Biochemist: The target is a MoaD/ThiS family protein from Anaerotruncus colihominis: MGTDCNVTLRASCANQPDELHVYSRQVAKGILLLELLKRLALEEPFVQEFLFNPAEGRLYPYHLLIWKDRMLLPRELDQFIIMQPELELKIVPFVSGG

The starting antibody Fv, numbered sequentially along each chain, is: VH: QVQLQESGPGLVKPSETLSLTCTVSGGSISSSSYVWGWIRQPPGKGLEWIGSIFERSIKLYNPSLKSRVTISVDTSKNQFSLKMNSMTAADTAVYYCARLDYVFFDKRKGKGGAYFKYWGQGTLVTVSS VL: QSALTQPPSVSGAPGQRVAISCTGSSANINPRNPVHWYQQLPRTAPKLLIYGANKRQSGVPDRFSGSQSGTSASLVITGLQPEDEADYFCQSLDTEEVTVVFGTGTKVTVL

The two are predicted to dock like this:
């Protein structure tokens, strides 16, 4: 109970860049960001289809994962340990959507 | 039709800072959907991506140049700019500004690609004493 | 990596077929991360030629075609014309470093 973290993910995808999708999850302190994203993709068809490939453990190309205005590289996902009581992340496309 | 035009000095002294500006016409730089980039080409050599900016604040840089490069946007002038510190002779090149566009090949799984569709004409920057 | 690999030059007589290869790592070239091609005429900016591995940009003649398999891509020019003499560059995204990567470039000479 007192060891949980609240994660909020605000995401846009390249094919619908004007649409904002918000996901909130409560997770155990100490899990990897990679594991959270894999779980989210399994639970949310939109995430699996447009944002994150759980089999490869990667965002789909031309999407950036942003924390505190810093881009997280793909190799950082299995190095980022969730310890914050409140964690806010963004997924943004870095290309035009049309 | 979108057009891009580079402007800035053609000659820079060693160790000084290069400042270039790209003026966009026929479209708005304020759109958060587009990525604006700088690419350079040393004479007789290939293309090197320097960096890109989108949403006026999120920046991607070539890791080999990151420590001395800044890209910024001035929406009131519909311009974006490149600042590169500590110039050397190896930095002599034609500098291009460009817009990165995206197209979907299959909307599912985010299958698509991004490519530089609109390029400026380029400006030669020579680093010499 | 910092560049996609292309042959430095290829040549052909008018009417012949030339092919230009572009190779990289699986982070550079894969089915979700296609290669794009640019033509650069002498003393001009690059111009988009082929995008998404095999789609021609508007105004590009159908004698230009692209393909991609594994970690390699190819640009083919059939019916080679004198005006096709130019430098050709491939480009993709490096999905591990999140960087734009160009190929080393190929000069096409029409004999």
């Amino acid at each position: 109970m007192g060891t949980d973290c609240n994660v909020t993910l605000r995401a846009s995808c390249a094919n619908q860049p004007d649409e904002l999708h918000v996901y909130s999850r409560q997770v155990a302190k100490g899990i990897l960001l990679l594991e959270l994203l894999k779980r989210l993709a399994l639970e949310e068809p939109f995430v699996q289809e447009f944002l994150f490939n759980p089999a490869e453990g990667r965002l789909y190309p031309y999407h950036l994962l942003i924390w505190k205005d810093r881009m997280l590289l793909p190799r950082e996902l299995d190095q980022f340990i969730i310890m914050q009581p409140e964690l806010e992340l963004k997924i943004v496309p870095f290309v035009s959507g049309g | 039709q979108v057009q891009l035009q580079e402007s800035g000095p053609g000659l820079v002294k060693p160790s000084e800072t290069l400042s270039l500006t790209c003026t966009v016409s026929g479209g708005s730089i304020s759109s958060s959907s587009y990525v604006w980039g700088w690419i350079r080409q040393p004479p007789g050599k290939g293309l090197e991506w320097i960096g890109s900016i989108f949403e006026r604040s999120i920046k991607l840089y070539n890791p080999s140049l990151k420590s001395r490069v800044t890209i910024s946007v001035d929406t009131s002038k519909n311009q974006f700019s490149l600042k590169m510190n500590s110039m050397t002779a190896a930095d002599t090149a034609v500098y291009y500004c460009a817009r990165l566009d995206y197209v979907f090949f299959d909307k599912r799984k985010g299958k698509g690609g991004a490519y530089f569709k609109y390029w400026g004409q380029g400006t030669l920057v020579t680093v010499s004493s | 990596q910092s560049a996609l690999t292309q042959p430095p030059s290829v040549s052909g007589a008018p009417g012949q077929r030339v092919a230009i290869s572009c190779t990289g790592s699986s982070a550079n070239i894969n089915p979700r991360n296609p290669v794009h091609w640019y033509q650069q005429l002498p003393r001009t900016a690059p111009k988009l030629l082929i995008y998404g591995a095999n789609k021609r940009q508007s105004g590009v003649p159908d004698r230009f075609s692209g393909s991609q398999s594994g970690t390699s891509a190819s640009l083919v020019i059939t019916g080679l014309q004198p005006e096709d003499e130019a430098d050709y560059f491939c480009q993709s995204l490096d999905t591990e470093e999140v960087t734009v990567v160009f190929g080393t470039g190929t000069k096409v000479t029409v004999l």

Structural biologist: All structures and binding outcomes here are computed predictions, not experimental measurements.

Biochemist: The first step is VH L100→K/R108→K. The leucine rests against target F94, and the arginine grazes target E49 and F50. Is the variant predicted to be at least as good as its parent, the starting design?

Structural biologist: No, it falls short, and the parent stays. Its placement is uncertain, but a charge beside target F94 may be costly.

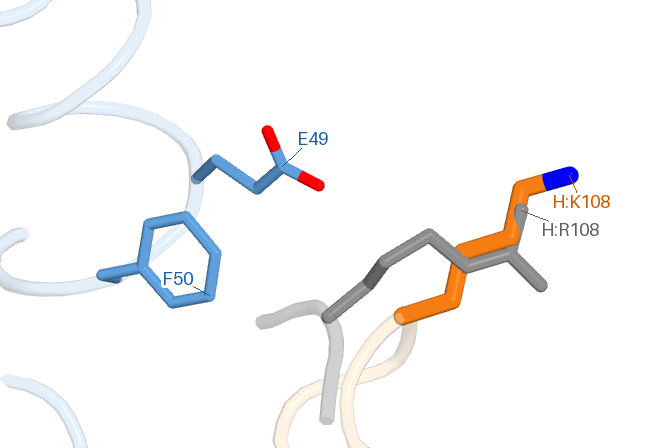
VH R108→K near target E49 and F50, overlaid on the parent's pose, with the old side chain gray, the new orange and target residues blue. The close-ups each come from a single predicted structure, whose polar contacts are dashed; the text follows the consensus of the predictions, so the two can differ.

Biochemist: VH G113 brushes target Y62, while VL V98 lies against target M71, L73 and P74. If we make VH G113→L/VL V98→P, do we lose affinity?

Structural biologist: Yes, predicted affinity falls sharply. No reliable complex emerges, though replacing glycine and introducing proline could each strain a loop.

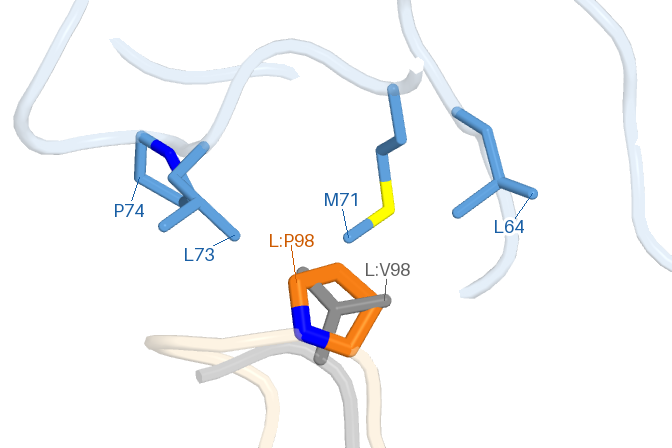
VL V98→P with target L64, M71, L73 and P74.

Biochemist: What's the likely effect of VH K109→I/A114→E? The lysine's backbone hydrogen-bonds to target E49 and its side chain meets target Y60. The alanine contacts target Y62, also through a backbone hydrogen bond.

Structural biologist: Likely a large loss in binding. The geometry is unresolved, but glutamate may be poorly solvated in those aromatic surroundings.

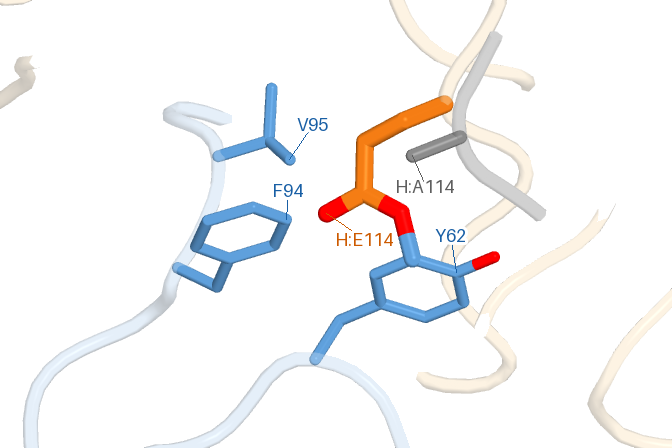
VH A114→E with target Y62, F94 and V95.

Biochemist: VH Y34 touches target S96, and VH A114 holds target Y62. Does VH Y34→N/A114→V meet the parent's standard?

Structural biologist: Yes, it roughly matches it in the prediction, without replacing it. Asparagine only skims target V95 and G97. Valine loses the backbone bond but contacts both target Y62 and F94, so extra nonpolar contact may offset the losses.

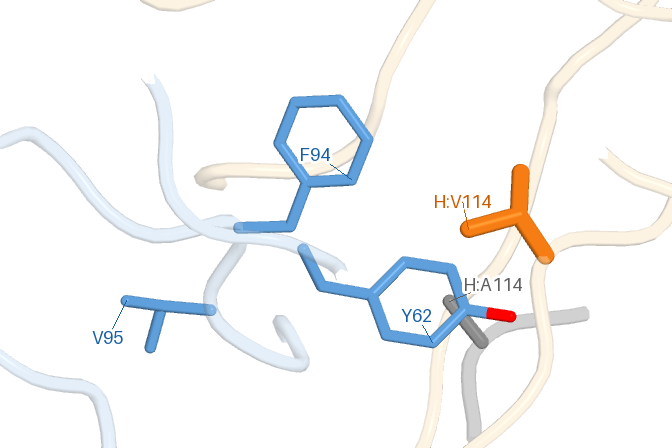
VH A114→V with target Y62, F94 and V95.

Biochemist: With VH K107→Q/A114→F, do we lose affinity? The lysine lightly touches target N15 and F50, and the alanine sits against target Y62.

Structural biologist: Yes, modelled affinity falls, with no dependable placement. Phenylalanine may be too large where valine was tolerated, though the lost charge could also matter.

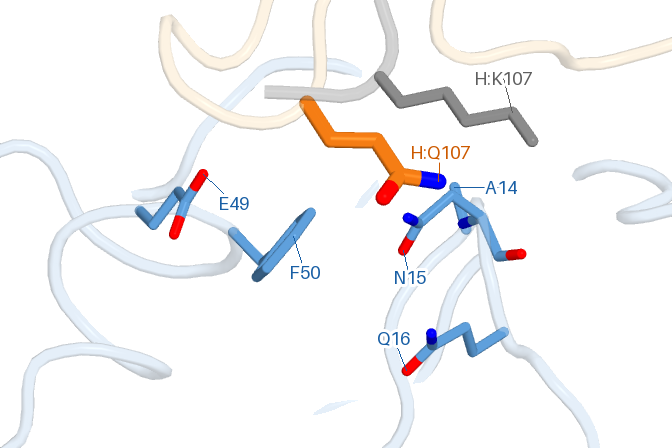
VH K107→Q, overlaid on the parent's pose, with target A14, N15, Q16, E49 and F50.

Biochemist: VH R108 grazes target E49 and F50, and VL H36 grazes target Y62. What should we expect from VH R108→F/VL H36→L?

Structural biologist: Likely no real change, so the parent stays. Both new side chains remain peripheral. VH K107 gains a backbone bond to target N15, perhaps compensating as VH K109 releases target E49 and Y60.

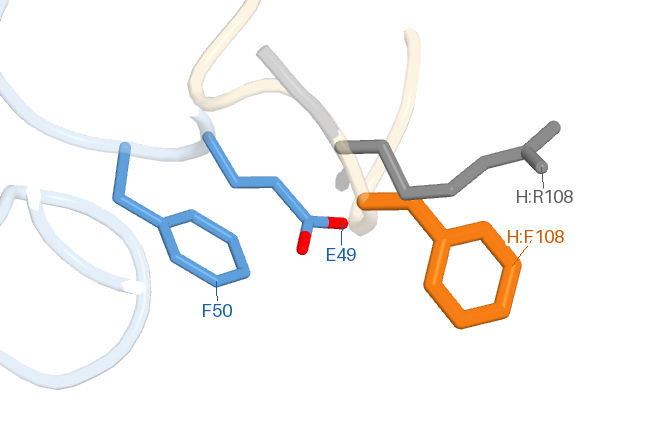
VH R108→F with target E49 and F50.

Biochemist: Next is VH F54→S/VL E96→D. The phenylalanine lies against target L64, V92 and F94, and the glutamate forms a salt bridge with target R58. Does this clear the bar?

Structural biologist: Yes, it is predicted to surpass the parent by far, and becomes the new parent. Aspartate keeps the salt bridge, while serine hardly reaches target F94. The antibody shifts, bringing VH V35 against target V95 and letting VH Y102 hydrogen-bond to target N15. Removing a bulky ring or shortening the acid may allow better seating; their contributions can't be separated.

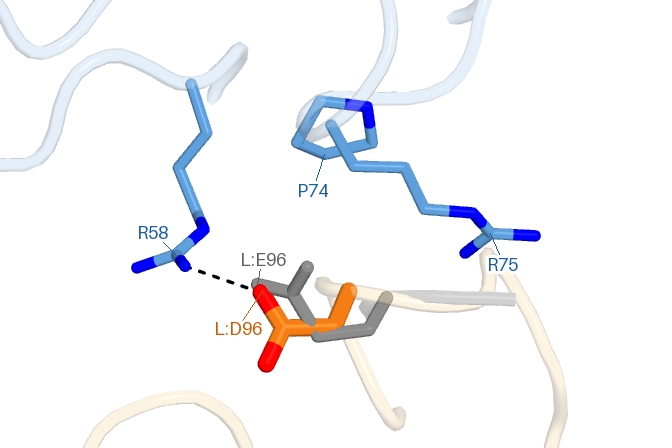
VL E96→D with target R58, P74 and R75.

Biochemist: In this parent, VH R108 still skims target E49 and F50, and VL N33 contacts target P61. Does VH R108→A/VL N33→Y cost affinity?

Structural biologist: Yes, computed affinity drops steeply. The replacements touch the same residues, but VH Y102 loses target A14 and N15. The larger VL side chain may disturb the seating.

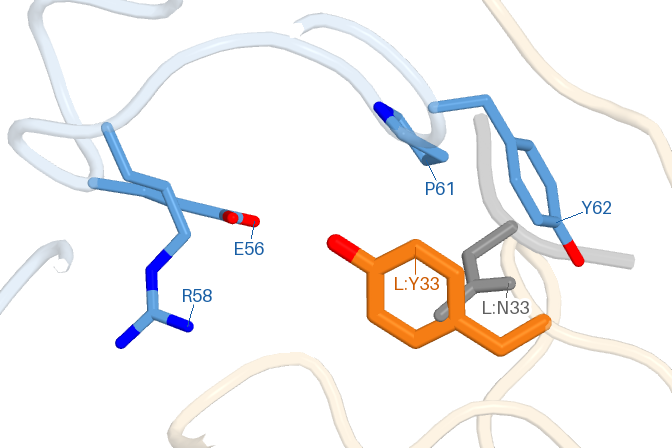
VL N33→Y with target E56, R58, P61 and Y62.

Biochemist: What's the likely effect of VH L60→Y/Y102→E? The leucine contacts target L64, M71 and F94. The tyrosine spans target A14, N15, Y62 and V95 through G97, hydrogen-bonding to N15.

Structural biologist: Likely a large loss. The new tyrosine bonds to the backbone of target F94 but gives up M71, and glutamate retains only target V95. A small, charged group probably can't replace that broad ring.

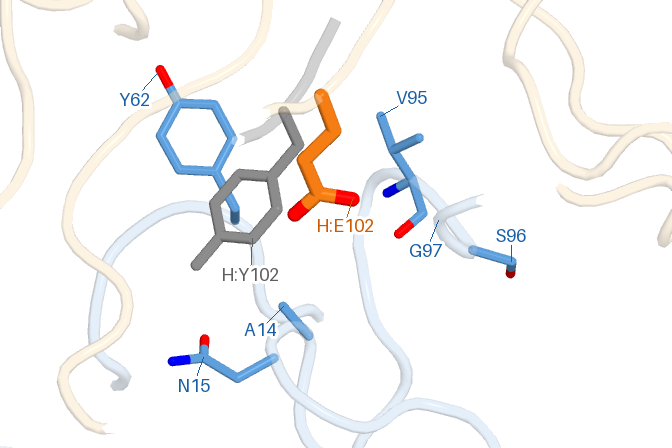
VH Y102→E with target A14, N15, Y62, V95, S96 and G97.

Biochemist: VH I58 touches target F94, and the backbone of VH G110 bonds to target E49. Is VH I58→R/G110→R at least as good as the parent?

Structural biologist: It is predicted to be about equal, so the parent stays. VH R58 reaches target L64 and V92, while VH R110 and R108 form salt bridges with target E49. These gains may balance VH Y102 losing target N15 and VH K107 losing its bond to target Q16.

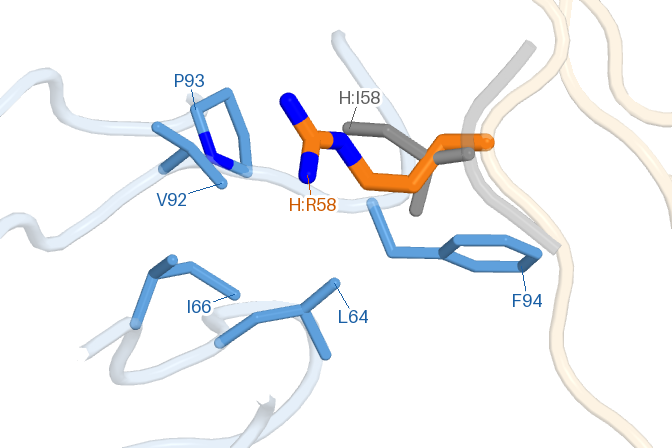
VH I58→R with target L64, I66, V92, P93 and F94.

Biochemist: Do we lose affinity with VH I53→W/VL A27→Y? The isoleucine has no consistent target contact, and the alanine just reaches target R58.

Structural biologist: Yes, predicted affinity falls. Tryptophan stays off the target, tyrosine leans on target R58, and VH R56 gains a salt bridge to target D18. However, VH K107 and K109 lose their backbone bonds to target Q16 and N15, suggesting that the added bulk displaces the loops.

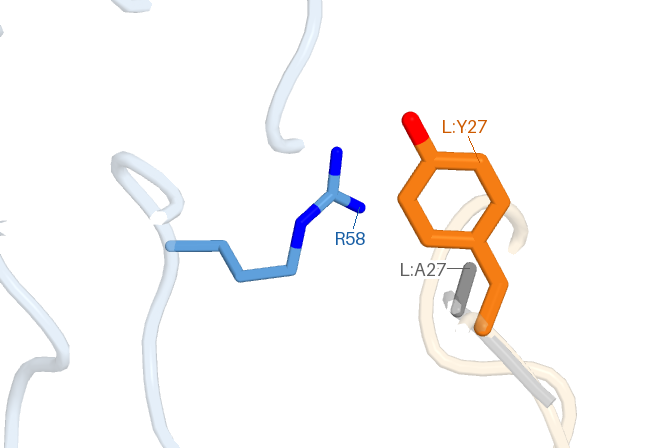
VL A27→Y with target R58.

Biochemist: What would VH I58→L/Y102→F do? The isoleucine meets target F94, and the tyrosine links target A14, N15 and Y62 with the target's tail.

Structural biologist: Likely weaken binding. Leucine drifts off the target. Phenylalanine keeps target A14, Y62 and V95 but loses N15, S96 and G97. The hydroxyl may help position the ring, although the leucine could share the blame.

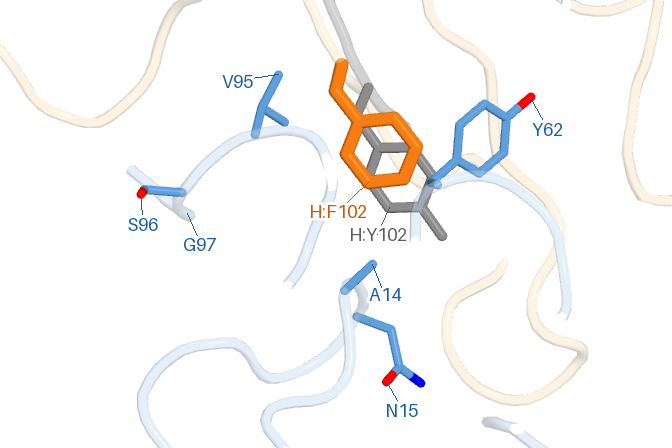
VH Y102→F with target A14, N15, Y62, V95, S96 and G97.

Biochemist: VH F104 contacts target N15 and G97, and VH A114 still holds target Y62. Does VH F104→R/A114→L match the parent?

Structural biologist: No, the prediction falls short. Arginine bonds to the backbone of target N15, and leucine keeps target Y62 while adding V95. Yet VH V35 loses target F94 and V95, and VH L60 loses target M71. The longer side chains may push that hydrophobic patch away.

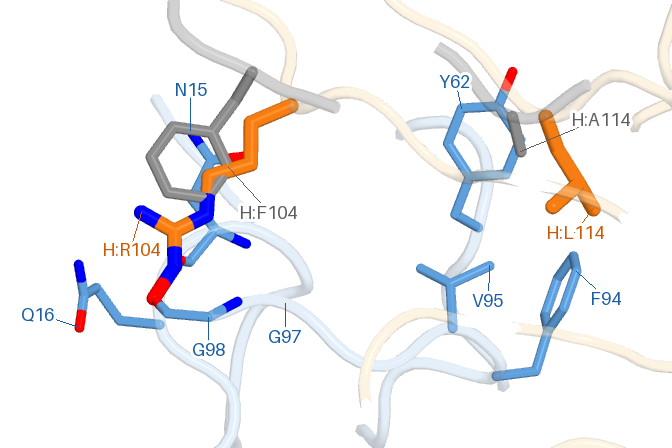
VH F104→R/A114→L with target N15, Q16, Y62, F94, V95, G97 and G98.

Biochemist: If we make VH R108→I/VL T95→V, does affinity suffer? The arginine brushes target E49 and F50, and the threonine touches target P61.

Structural biologist: Yes, heavily in the model. Isoleucine remains marginal and valine adds target R58, but VH Y102 releases target N15 and VH K107 loses its bond to target Q16. The local contacts don't explain so large a drop.

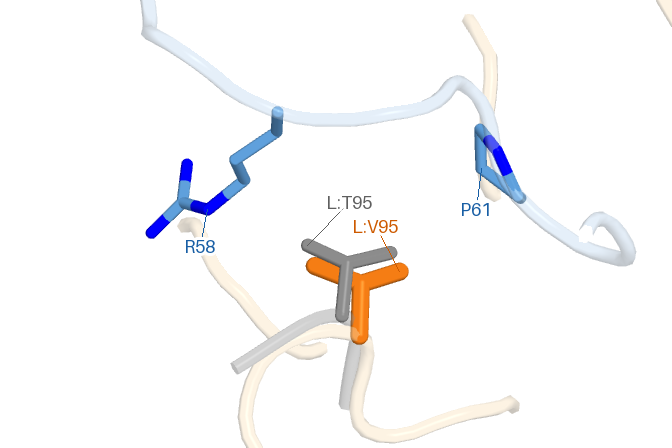
VL T95→V with target R58 and P61.

Biochemist: VH S54 has only a glancing contact with target F94, as does VH G113 with target Y62. What's the likely effect of VH S54→E/G113→Q?

Structural biologist: Likely a large loss. Glutamate hydrogen-bonds to target S96 and glutamine stays marginal, while VH V35 loses target F94 and VH Y102 loses target N15. Both replacements of this glycine accompany steep losses, so the loop may need its flexibility, though neither was made alone.

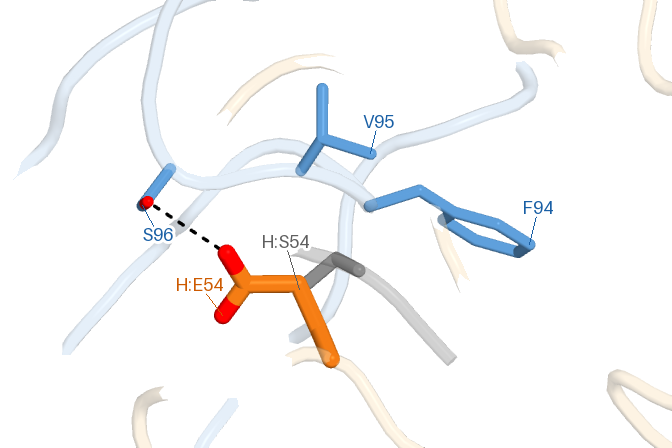
VH S54→E with target F94, V95 and S96.

Biochemist: Does VH G112→T/VL L93→I hold up against the parent? The glycine skims target Y62, and the leucine rests on target P61 and Y62.

Structural biologist: No, it is predicted to fall far short. Threonine touches the target only lightly, isoleucine loses target P61, and the bonds from VH Y102 and K107 to target N15 and Q16 disappear. Branching next to the backbone may distort either loop.

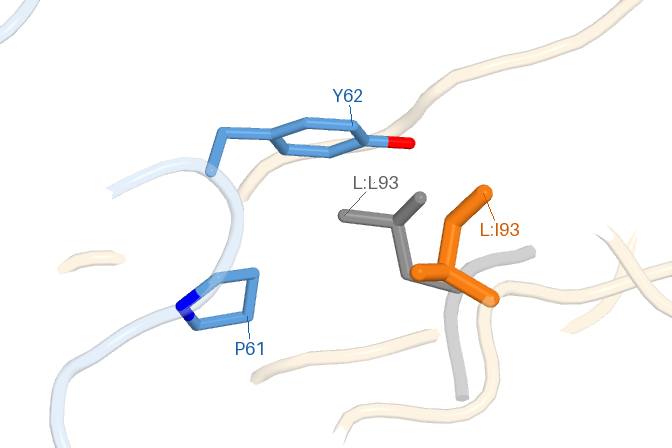
VL L93→I with target P61 and Y62.

Biochemist: VH K107 contacts target Q16 and bonds to it through its backbone, and VL L93 covers target P61 and Y62. With VH K107→R/VL L93→Y, do we lose affinity?

Structural biologist: No, we gain predicted affinity, and this becomes the parent. Arginine keeps target Q16 and adds a salt bridge to target E19, while tyrosine retains target P61 and Y62. Arginine's reach and a ring against those cyclic side chains could each help.

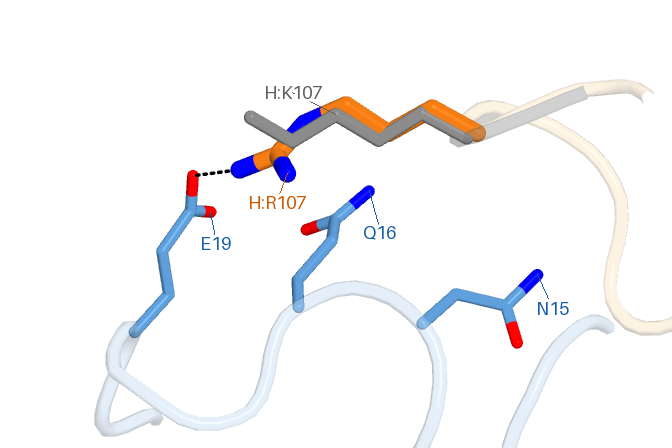
VH K107→R with target N15, Q16 and E19.

Biochemist: What's the likely effect of VH L100→F/VL R32→A? The leucine now just grazes target F94 and V95. The arginine contacts target Y60 and holds target E49 by a salt bridge and a bond to its backbone.

Structural biologist: Likely a loss. Phenylalanine nestles against target Y62, F94 and V95, but alanine keeps only target Y60, and VH K109 and G110 lose their backbone bonds to target N15 and E49. The added packing apparently can't make up for those polar links.

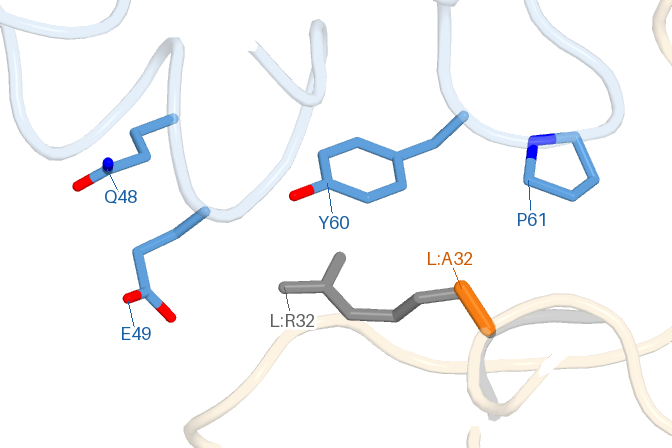
VL R32→A with target Q48, E49, Y60 and P61.

Biochemist: Which design comes out best overall?

Structural biologist: The one carrying VH F54→S/K107→R and VL L93→Y/E96→D, predicted to bind far better than the start, with a confidently modelled interface: VH: QVQLQESGPGLVKPSETLSLTCTVSGGSISSSSYVWGWIRQPPGKGLEWIGSISERSIKLYNPSLKSRVTISVDTSKNQFSLKMNSMTAADTAVYYCARLDYVFFDRRKGKGGAYFKYWGQGTLVTVSS VL: QSALTQPPSVSGAPGQRVAISCTGSSANINPRNPVHWYQQLPRTAPKLLIYGANKRQSGVPDRFSGSQSGTSASLVITGLQPEDEADYFCQSYDTDEVTVVFGTGTKVTVL

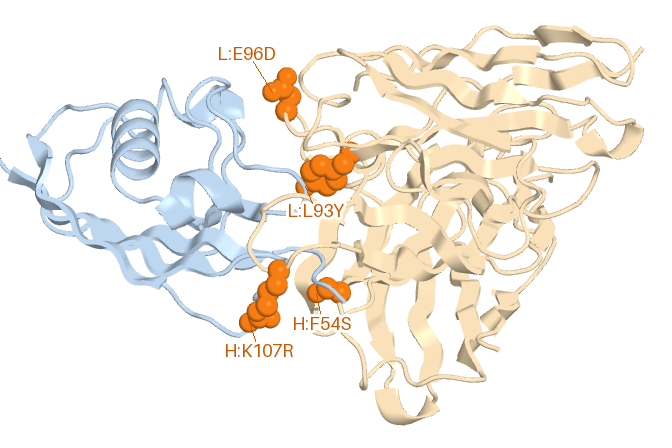
The whole final complex, with the target pale blue, the binder pale orange and side chains differing from the start as orange spheres.

Biochemist: So what does this target want from a binder?

Structural biologist: The predictions favor aliphatic side chains at VH V35, I58 and L60 around target F94, and at VL V98 against target M71 and L73, with a small residue at VH 54. They favor tyrosine at VH 102, spanning target N15, Y62 and the tail, with VH F104 alongside, and tyrosine at VL 93 over target P61 and Y62.

Around that core, they favor complementary charges: VH R107 for target E19, VL R32 for target E49, and VL D96 and E97 for target R58 and R75. The backbone of VH CDR3 should stay within bonding reach of target N15, Q16, E49 and Y62.

They argue against replacing VH G112 or G113, putting anything much larger than valine at VH 114, placing charge at VH 100, 102 or 114, or adding contacts that unseat existing ones. Because every change came paired with another, these preferences for individual positions remain inferences.